Designing a minibinder against the phage tail tube protein GTA-gp10

The binder covers a largely helical surface of GTA-gp10, a phage tail tube protein from Sphingopyxis, where greasy side chains lie between an acidic edge and a glycine-rich stretch. The starting design, 81 residues long, meets it with its first helix and its third and fourth strands. All structures and binding outcomes here are computer predictions, with nothing measured.

Target sequence: MTNATTPSVKIVDIGGTAHTLKFNFGMARLAEQELGVSLMSAFRENSAAMNTISAVWWAALQANHPMSREAADELIDAAGLEQVTTWLVEGLGQYFGGGKASPEGAPGNAPKTGQTHP

Starting binder, the first lead: SREEMVNMLKNLVESVFRVLASRKGKEVKFEEKKEGNKLILYVTVKSSDDEYRYELEIKDDDDKSKFSVKFEKEGVKIIRN

Folding the sequences together gives this model.
């Protein structure tokens, strides 16, 4: 039972401009807030894959490149959805799979209730 | 669990590539291969003019507590007469 995650940083080039993706607790929290569900639930939902990619991408940018969801989506168009997906999978894999981390959360009883939305 | 994470990442990649291929009118094919403690997902996206292959390697090195992800893209041009 490991619940630690390993923050990671990934620098990517989009149209000649470097962008920093940060995968940490803050990114995960922002993405879940935007999605209204846990990341684990969002990743299981095939029909919501595009929204999930958009939200996680936006969240990963916020620490170093604050912008609107719409602006982040424009960067996806510029970089290509395939490329963005690969960058996110690598970063999320590092974040959730690094160290002794385990996605063990108390099932549905976390002190933070996921039903509240902004 | 780490196994659940690997499956979720695989499912996410498959879902995205299905949508991407559908939007571009291209075919997509998935193949997976387990080699001991590695999962390799092969994605082929193709049309009449080209074919692109993507490889996602998820490695549980030595034990299940270690997880690394590698993603590679390679283009395969369709030879035209």
């Amino acid at each position: 039972m490991t619940n630690a995650t390993t923050p990671s940083v990934k620098i990517v080039d989009i149209g000649g401009t470097a962008h920093t993706l940060k995968f940490n607790f803050g990114m995960a929290r922002l993405a879940e807030q935007e999605l209204g569900v846990s990341l684990m639930s969002a990743f299981r939902e095939n029909s919501a894959a595009m929204n999930t990619i958009s939200a996680v991408w936006w969240a990963a940018l916020q620490a170093n490149h604050p912008m609107s969801r719409e602006a982040a989506d424009e960067l996806i168009d510029a970089a290509g959805l395939e490329q963005v997906t690969t960058w996110l999978v690598e970063g999320l894999g590092q974040y959730f799979g690094g160290g002794k981390a385990s996605p063990e959360g108390a099932p549905g009883n976390a002190p933070k209730t996921g039903q509240t939305h902004p | 669990s780490r196994e659940e994470m690997v499956n979720m990442l695989k499912n996410l990649v498959e879902s995205v590539f299905r949508v991407l291929a559908s939007r571009k009118g291209k075919e997509v094919k998935f193949e997976e291969k387990k080699e001991g403690n590695k999962l390799i997902l092969y994605v082929t996206v193709k049309s009449s003019d080209d074919e692109y292959r993507y490889e996602l390697e998820i490695k549980d090195d030595d034990d299940k507590s270690k997880f690394s992800v590698k993603f590679e893209k390679e283009g395969v041009k369709i030879i035209r007469n």

Each round mutates the current lead and is judged against it.

Round 1. Q: What does R23Q do to the binder's helix, where Arg23 only grazes the target's Met50? A: Computed binding stays about level, and the mutation is left behind. Gln23 grazes the same methionine, while the binder shifts and its Met8 reaches the target's Phe96. Such a marginal contact probably gives either side chain little to contribute.

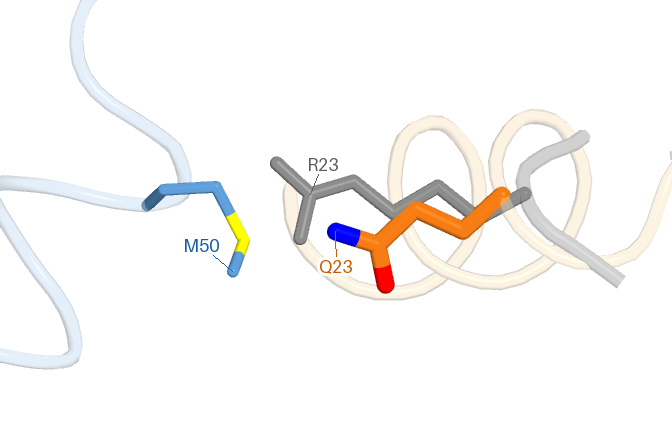
R23Q beside the target's Met50, with the old side chain gray, the new one orange and target residues blue, as in every close-up. Here and below, any dashes link polar atoms that lie close in one sampled model; the text goes by what most predictions agree on, which may be fewer bonds.

Round 2. Q: Binder Asp63 sits in a loop with no stable target contact; what follows from D63V? A: There is little change in computed binding, so the lead stands. Val63 settles against the target's Gly93, but the binder moves, and its fourth strand loses packing on target Gly97, Glu90 and Thr86. Gain and loss may cancel.

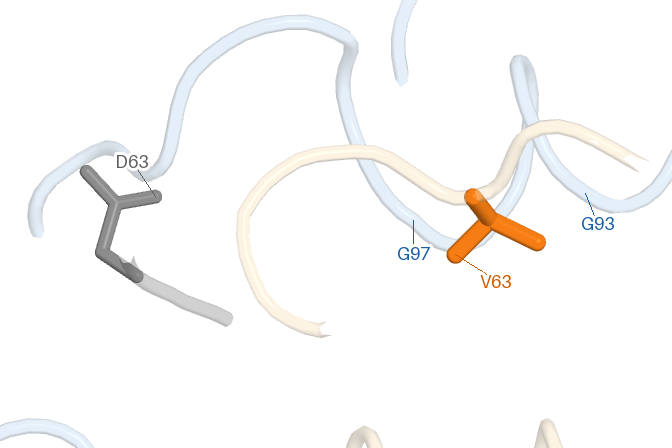
D63V near target Gly93 and Gly97, with the old binder overlaid on the new pose.

Round 3. Q: How does R2Y/F71Y fare, when binder Arg2 hydrogen-bonds to the backbone of target Gly97 and binder Phe71 rests on target Thr86? A: Computed binding holds roughly steady, and neither mutation is kept. In a shifted pose, Tyr2 has no lasting contact and Tyr71 still lies on Thr86. The arginine's bond seems dispensable, and the added hydroxyl at 71 tolerable.

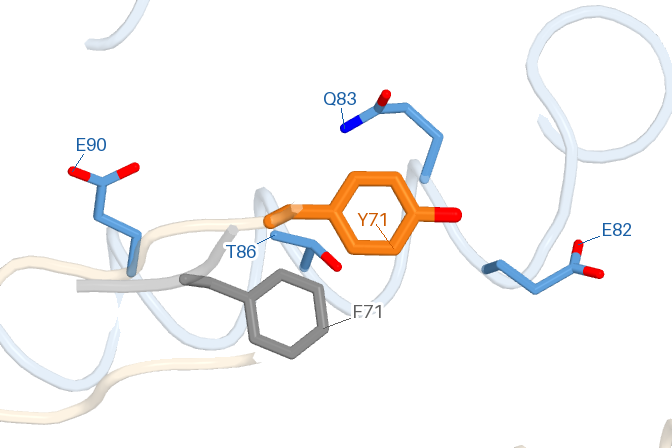
F71Y among target Glu82, Gln83, Thr86 and Glu90.

Round 4. Q: Binder Ser15 touches and hydrogen-bonds to target Asn46, and binder Phe71 lies on target Thr86; what about S15K/F71K? A: Computed binding goes down, and the pair is dropped. The binder has no reliable predicted placement, so new contacts cannot be read. Burying a charged lysine may be costly, but either position could be responsible.

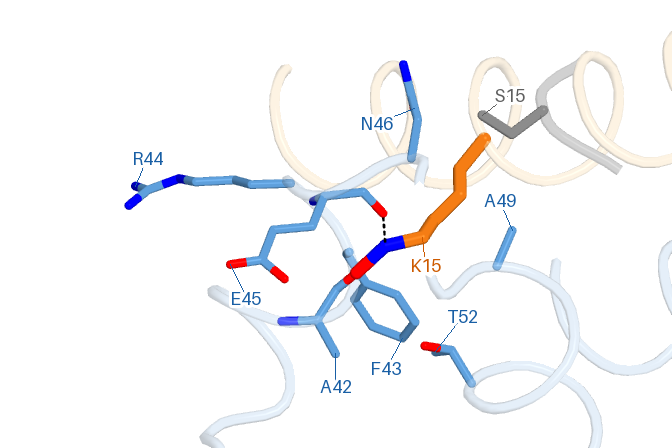
S15K near target Phe43, Asn46, Ala49 and Thr52.

Round 5. Q: What comes of M8I/L20Y, where the binder's helix lays Met8 on target Met40 and Phe43, and Leu20 on target Leu81 and Glu82? A: Computed binding is essentially unchanged, as is the lead. The binder repositions, with Ile8 on the target's Phe43 and Arg44, and Tyr20 touching and hydrogen-bonding to Glu82. Each gives up a greasy partner, which perhaps offsets the new contacts.

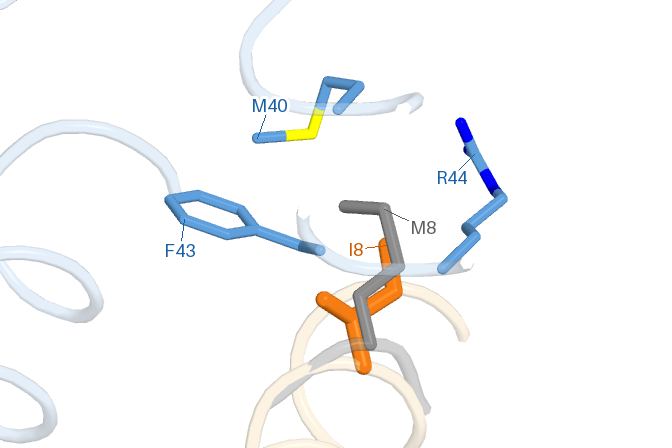
M8I beside target Met40, Phe43 and Arg44.

Round 6. Q: In the binder's helix, Val16 presses on target Ile53, Leu81 and Thr85, and Val19 on target Met50; what does V16G/V19L bring? A: Computed binding goes up sharply, making this the current lead. Gly16 hardly reaches the valine's old partners, while Leu19 spans Met50 and Leu81. The pose changes: binder Met8 and Leu9 gain target Leu92, and Met8 also Phe96, though binder Leu12, Ser15 and Leu20 lose some packing. Less bulk at 16 may let the helix reseat while the longer leucine extends its reach, but their shares cannot be separated.

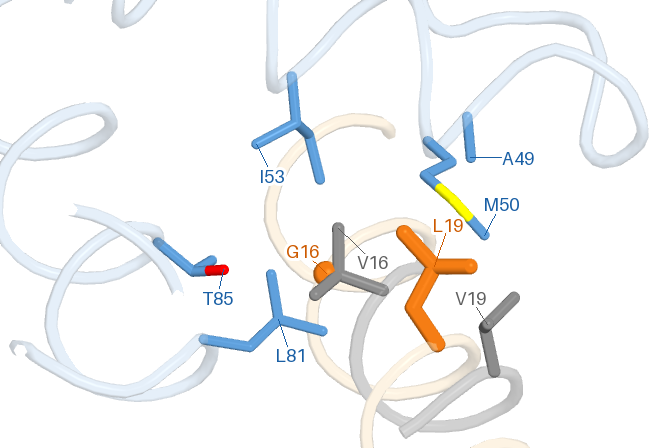
V16G/V19L facing target Met50, Ile53, Leu81 and Thr85.

Round 7. Q: Binder Leu20 now rests on target Glu82, and Ser65, on the binder's fourth strand, has no stable partner; how does L20I/S65A do? A: Down goes computed binding, and both mutations are discarded. Ile20 touches target Leu81 and Glu82, Ala65 brushes target Gly99, and binder Asn11 and Ser15 gain hydrogen bonds to the target's Phe43 backbone and Asn46, respectively. These contacts do not explain the decline.

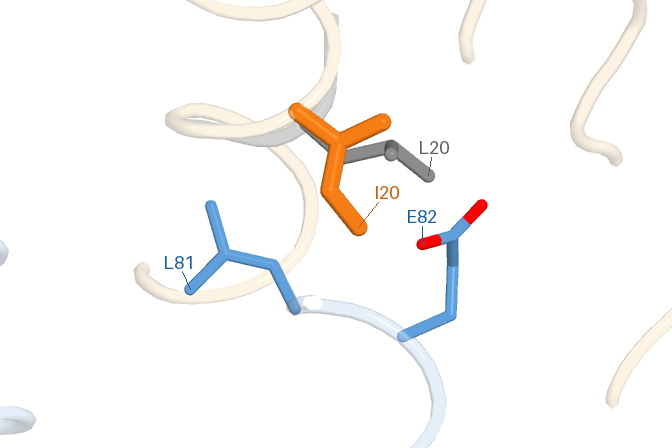
L20I beside target Leu81 and Glu82.

Round 8. Q: What is the effect of F67L, given that binder Phe67 covers target Gly97 and shares a backbone hydrogen bond with it? A: Computed binding goes down, so the phenylalanine stays. Leu67 keeps both interactions, leaving no obvious cause. Possibly a flat ring covers the exposed backbone of a glycine better than a branched side chain does.

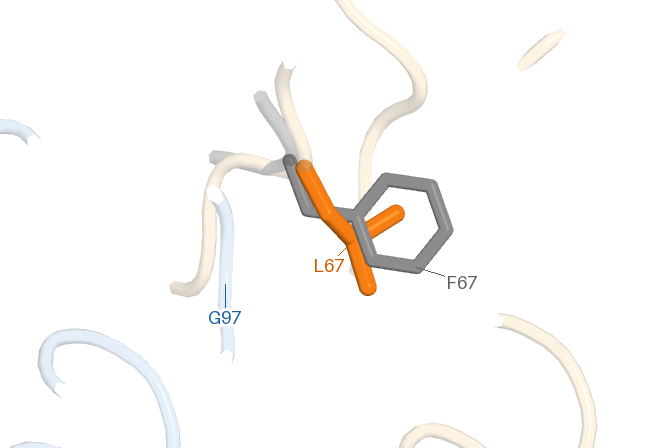
F67L at target Gly97, with the old binder overlaid on the new pose.

Round 9. Q: Binder Ser15 now just skims target Phe43, Asn46, Ala49 and Ile53; what happens with S15M? A: Computed binding goes up, and this becomes the current lead. Met15 nestles against target Phe43, Ala49, Thr52 and Ile53. Binder Leu20 regains target Leu81 and binder Ser65 forms a backbone bond with target Gly98, although some contacts lapse, including Phe67's bond to Gly97. A long, uncharged side chain likely fills a mostly nonpolar hollow that serine leaves open.

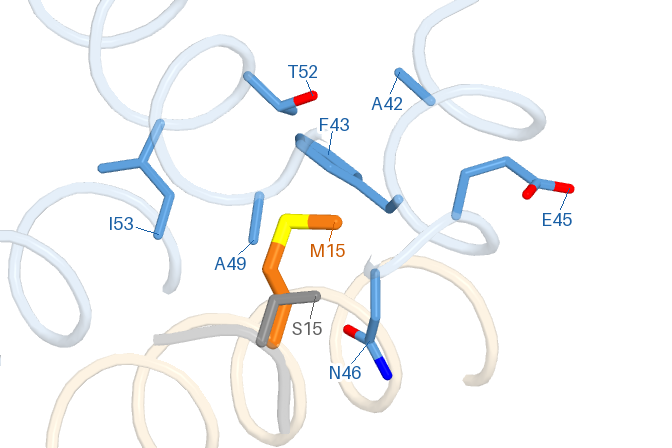
S15M among target Phe43, Ala49, Thr52 and Ile53.

Round 10. Q: Where does M8F/N11D lead, with binder Met8 against target Met40, Phe43 and Phe96, and binder Asn11 against Phe43? A: Computed binding goes down steeply, and the pair is set aside. Phe8 adds target Leu39 and Leu92, Asp11 stays on Phe43, and binder Phe67 loses a backbone bond to target Gly93. The rigid ring may crowd the site despite its extra partners, or the new charge may be unwelcome.

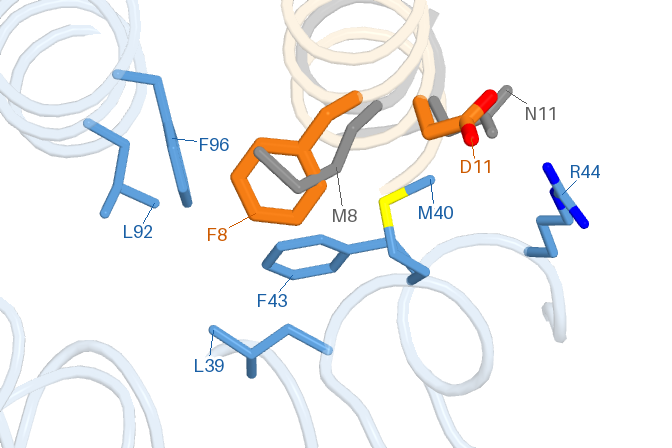
M8F/N11D with target Leu39, Met40, Phe43, Leu92 and Phe96.

Round 11. Q: Tyr54, on the binder's third strand, leans on and hydrogen-bonds to target Glu82, while its loop residue Lys64 has no steady partner; what of Y54N/K64E? A: The result is a large drop in computed binding, and the lead is retained. Asn54 scarcely reaches Glu82, Glu64 finds no partner, and binder Ser65 stops packing on target Gly98. Losing the tyrosine's ring is a plausible, unproven cause.

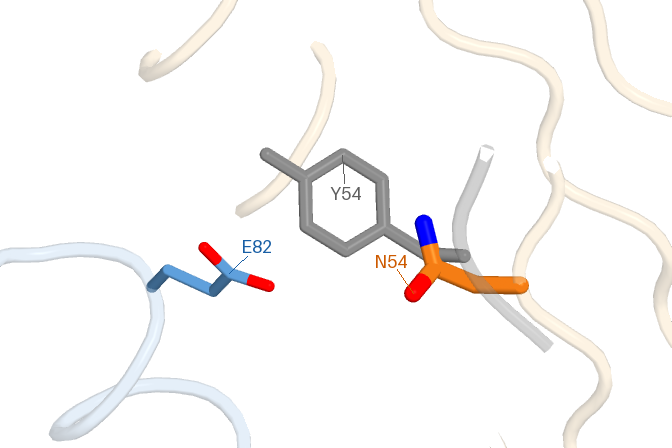
Y54N beside target Glu82.

Round 12. Q: On the binder's fourth strand, Ser65 touches and backbone-bonds to target Gly98, and Val69 lies on target Val89 and Glu90; what does S65Y/V69P do? A: Computed binding goes far down, and neither is adopted. Tyr65 lands on target Gly97, and Pro69 only brushes target Thr86 and Glu90. As the pose shifts, binder Lys66 and Phe67 lose backbone bonds to target Gly97 and Gly93. Proline, lacking a backbone NH, may distort the strand, and tyrosine's bulk could also displace it.

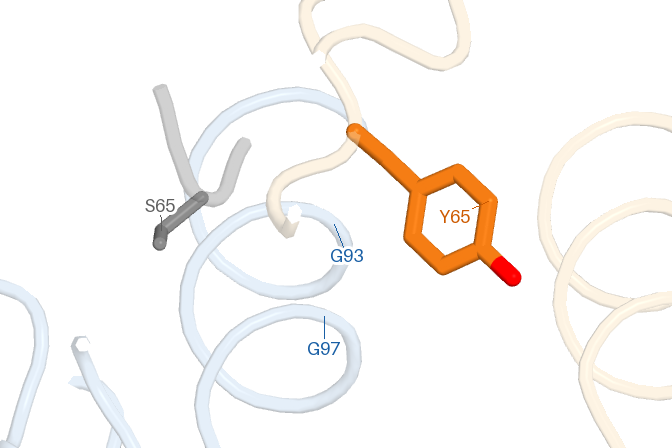
S65Y near target Gly93 and Gly97, with the old binder overlaid on the new pose.

Round 13. Q: How about M5I/S65G, when the binder's helical Met5 contacts target Met40 and Phe96, and its Ser65 sits on target Gly98? A: Computed binding hardly moves, and the lead remains. Ile5 keeps only Phe96, binder Glu4 leaves Met40 and binder Phe67 leaves Phe96. Gly65 preserves the backbone bond to Gly98, which needs no side chain and may help explain the tolerance.

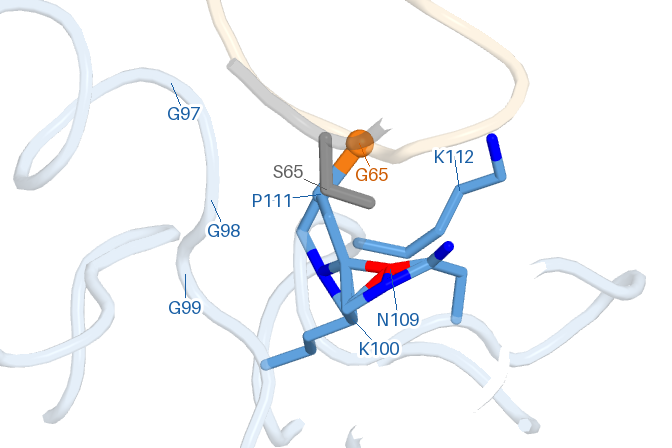
S65G beside target Gly97, Gly98, Gly99 and Lys100.

Round 14. Q: Binder Met5 lies on target Met40 and Phe96, and binder Lys64 has no regular contact; what does M5I/K64E yield? A: Computed binding goes up, and both mutations enter the current lead. Ile5 holds Phe96, Glu64 just reaches target Lys100, and binder Met8 regains target Leu92. Binder Glu4 and Ser65 lose packing, and Tyr54 its hydrogen bond to target Glu82. Charge attraction and a better-seated helix may both help, but neither mutation is tested alone. The gain also hints that round 11 suffered from losing Tyr54's ring.

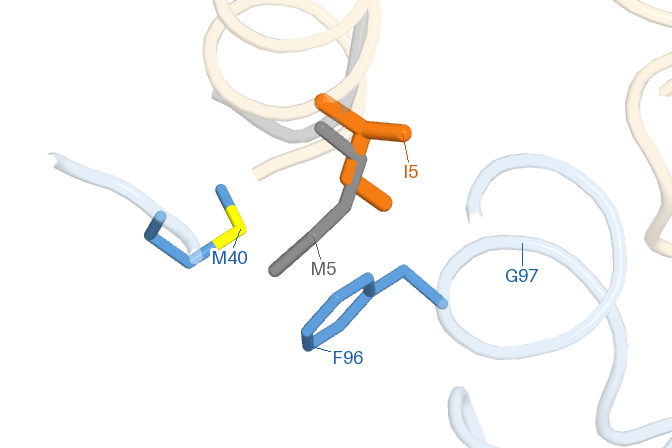
M5I near target Met40, Phe96 and Gly97.

Round 15. Q: Binder Arg23 now forms a salt bridge with target Asp77; how does R23Q fare in this setting? A: Computed binding is again much the same, and arginine stays. Gln23 loses the bridge and lightly touches target Met50 and Leu81. An ion pair at the interface's edge probably adds little, since water competes for both charges.

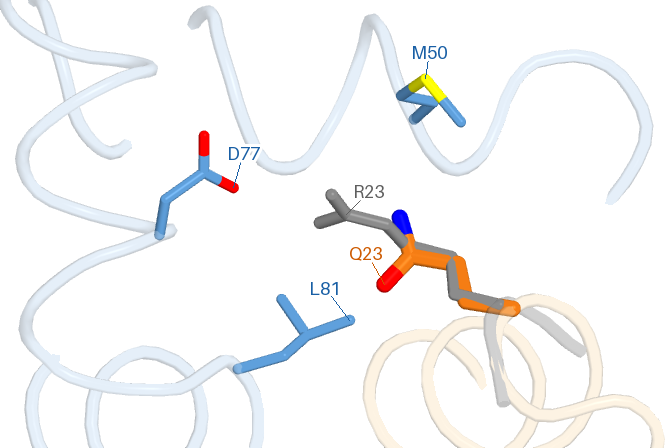
R23Q with target Met50, Asp77 and Leu81.

Round 16. Q: In the binder's helix, Glu4 grazes target Met40 and Asn11 rests on target Phe43; what follows E4M/N11D? A: No real change appears in computed binding, and the pair is not kept. Met4 packs against Met40 and Asp11 stays on Phe43, but binder Met8 loses target Leu92, perhaps an even trade. Aspartate's acceptance here points tentatively to Phe8 as the trouble in round 10.

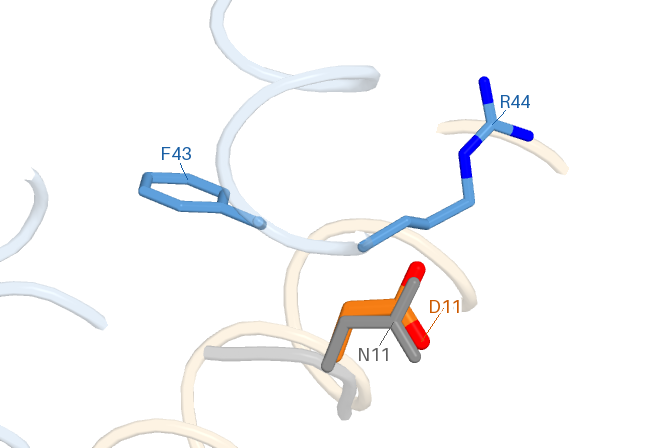
N11D beside target Phe43 and Arg44.

Round 17. Q: What does I5W/R18T do, where binder Ile5 sits on target Phe96 and binder Arg18 skims target Asn46? A: Computed binding goes down a long way, and the mutations are dropped. Trp5 touches target Met40 and Phe96, and Thr18 has no stable partner. Binder Glu4 gains Met40, while binder Met8 loses target Leu92. Tryptophan may wedge the helix outward, though threonine, a poor helix former, could share the blame.

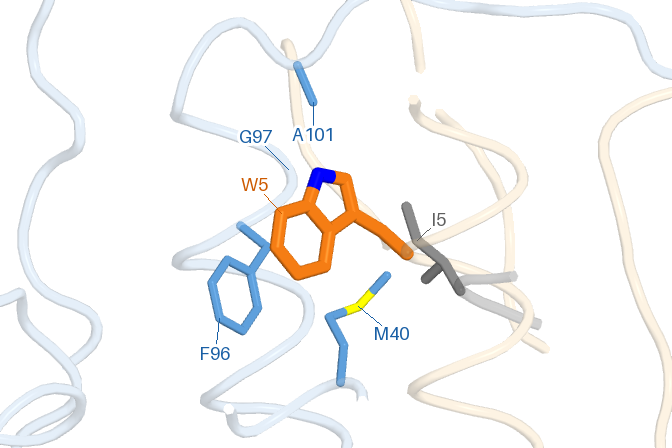
I5W among target Met40, Phe96, Gly97 and Ala101.

The best design overall comes from round 14 and carries M5I/S15M/V16G/V19L/K64E. Its computed binding is far above the starting design's, and its interface is predicted with confidence.

Final binder: SREEIVNMLKNLVEMGFRLLASRKGKEVKFEEKKEGNKLILYVTVKSSDDEYRYELEIKDDDDESKFSVKFEKEGVKIIRN

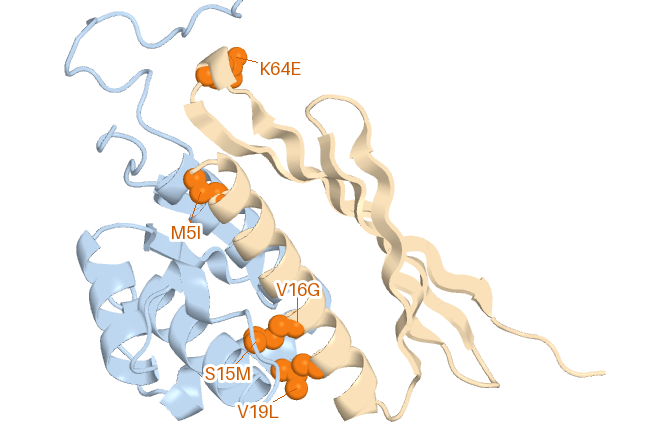
The final complex, with the target pale blue, the binder pale orange and side chains that differ from the start as orange spheres.

What does this target want from a binder? The predictions favor a helix with medium-sized nonpolar side chains: Ile5, Met8, Leu9 and Leu12 over the target patch of Met40, Phe43, Val89, Leu92 and Phe96, and Met15 in the hollow between target Phe43 and Ile53. They also favor glycine at binder position 16 together with leucine at 19, which covers target Met50 and Leu81.

On the binder's strands, they favor keeping Tyr54 against target Glu82, Phe67 over target Gly93 and Gly97, and Val69 on target Val89 and Glu90, with a small residue at 65 whose backbone bonds to the glycine-rich loop. Arginines at binder positions 2 and 23 appear optional.

Leucine at binder position 67 lowers computed binding by itself. Other things to avoid are inferred from paired mutations: large rings at 5, 8 or 65, lysine at 15 or 71, isoleucine at 20 with alanine at 65, a short side chain at 54, and proline at 69. Across these predictions, well-fitted packing seems to matter more than simply adding contacts.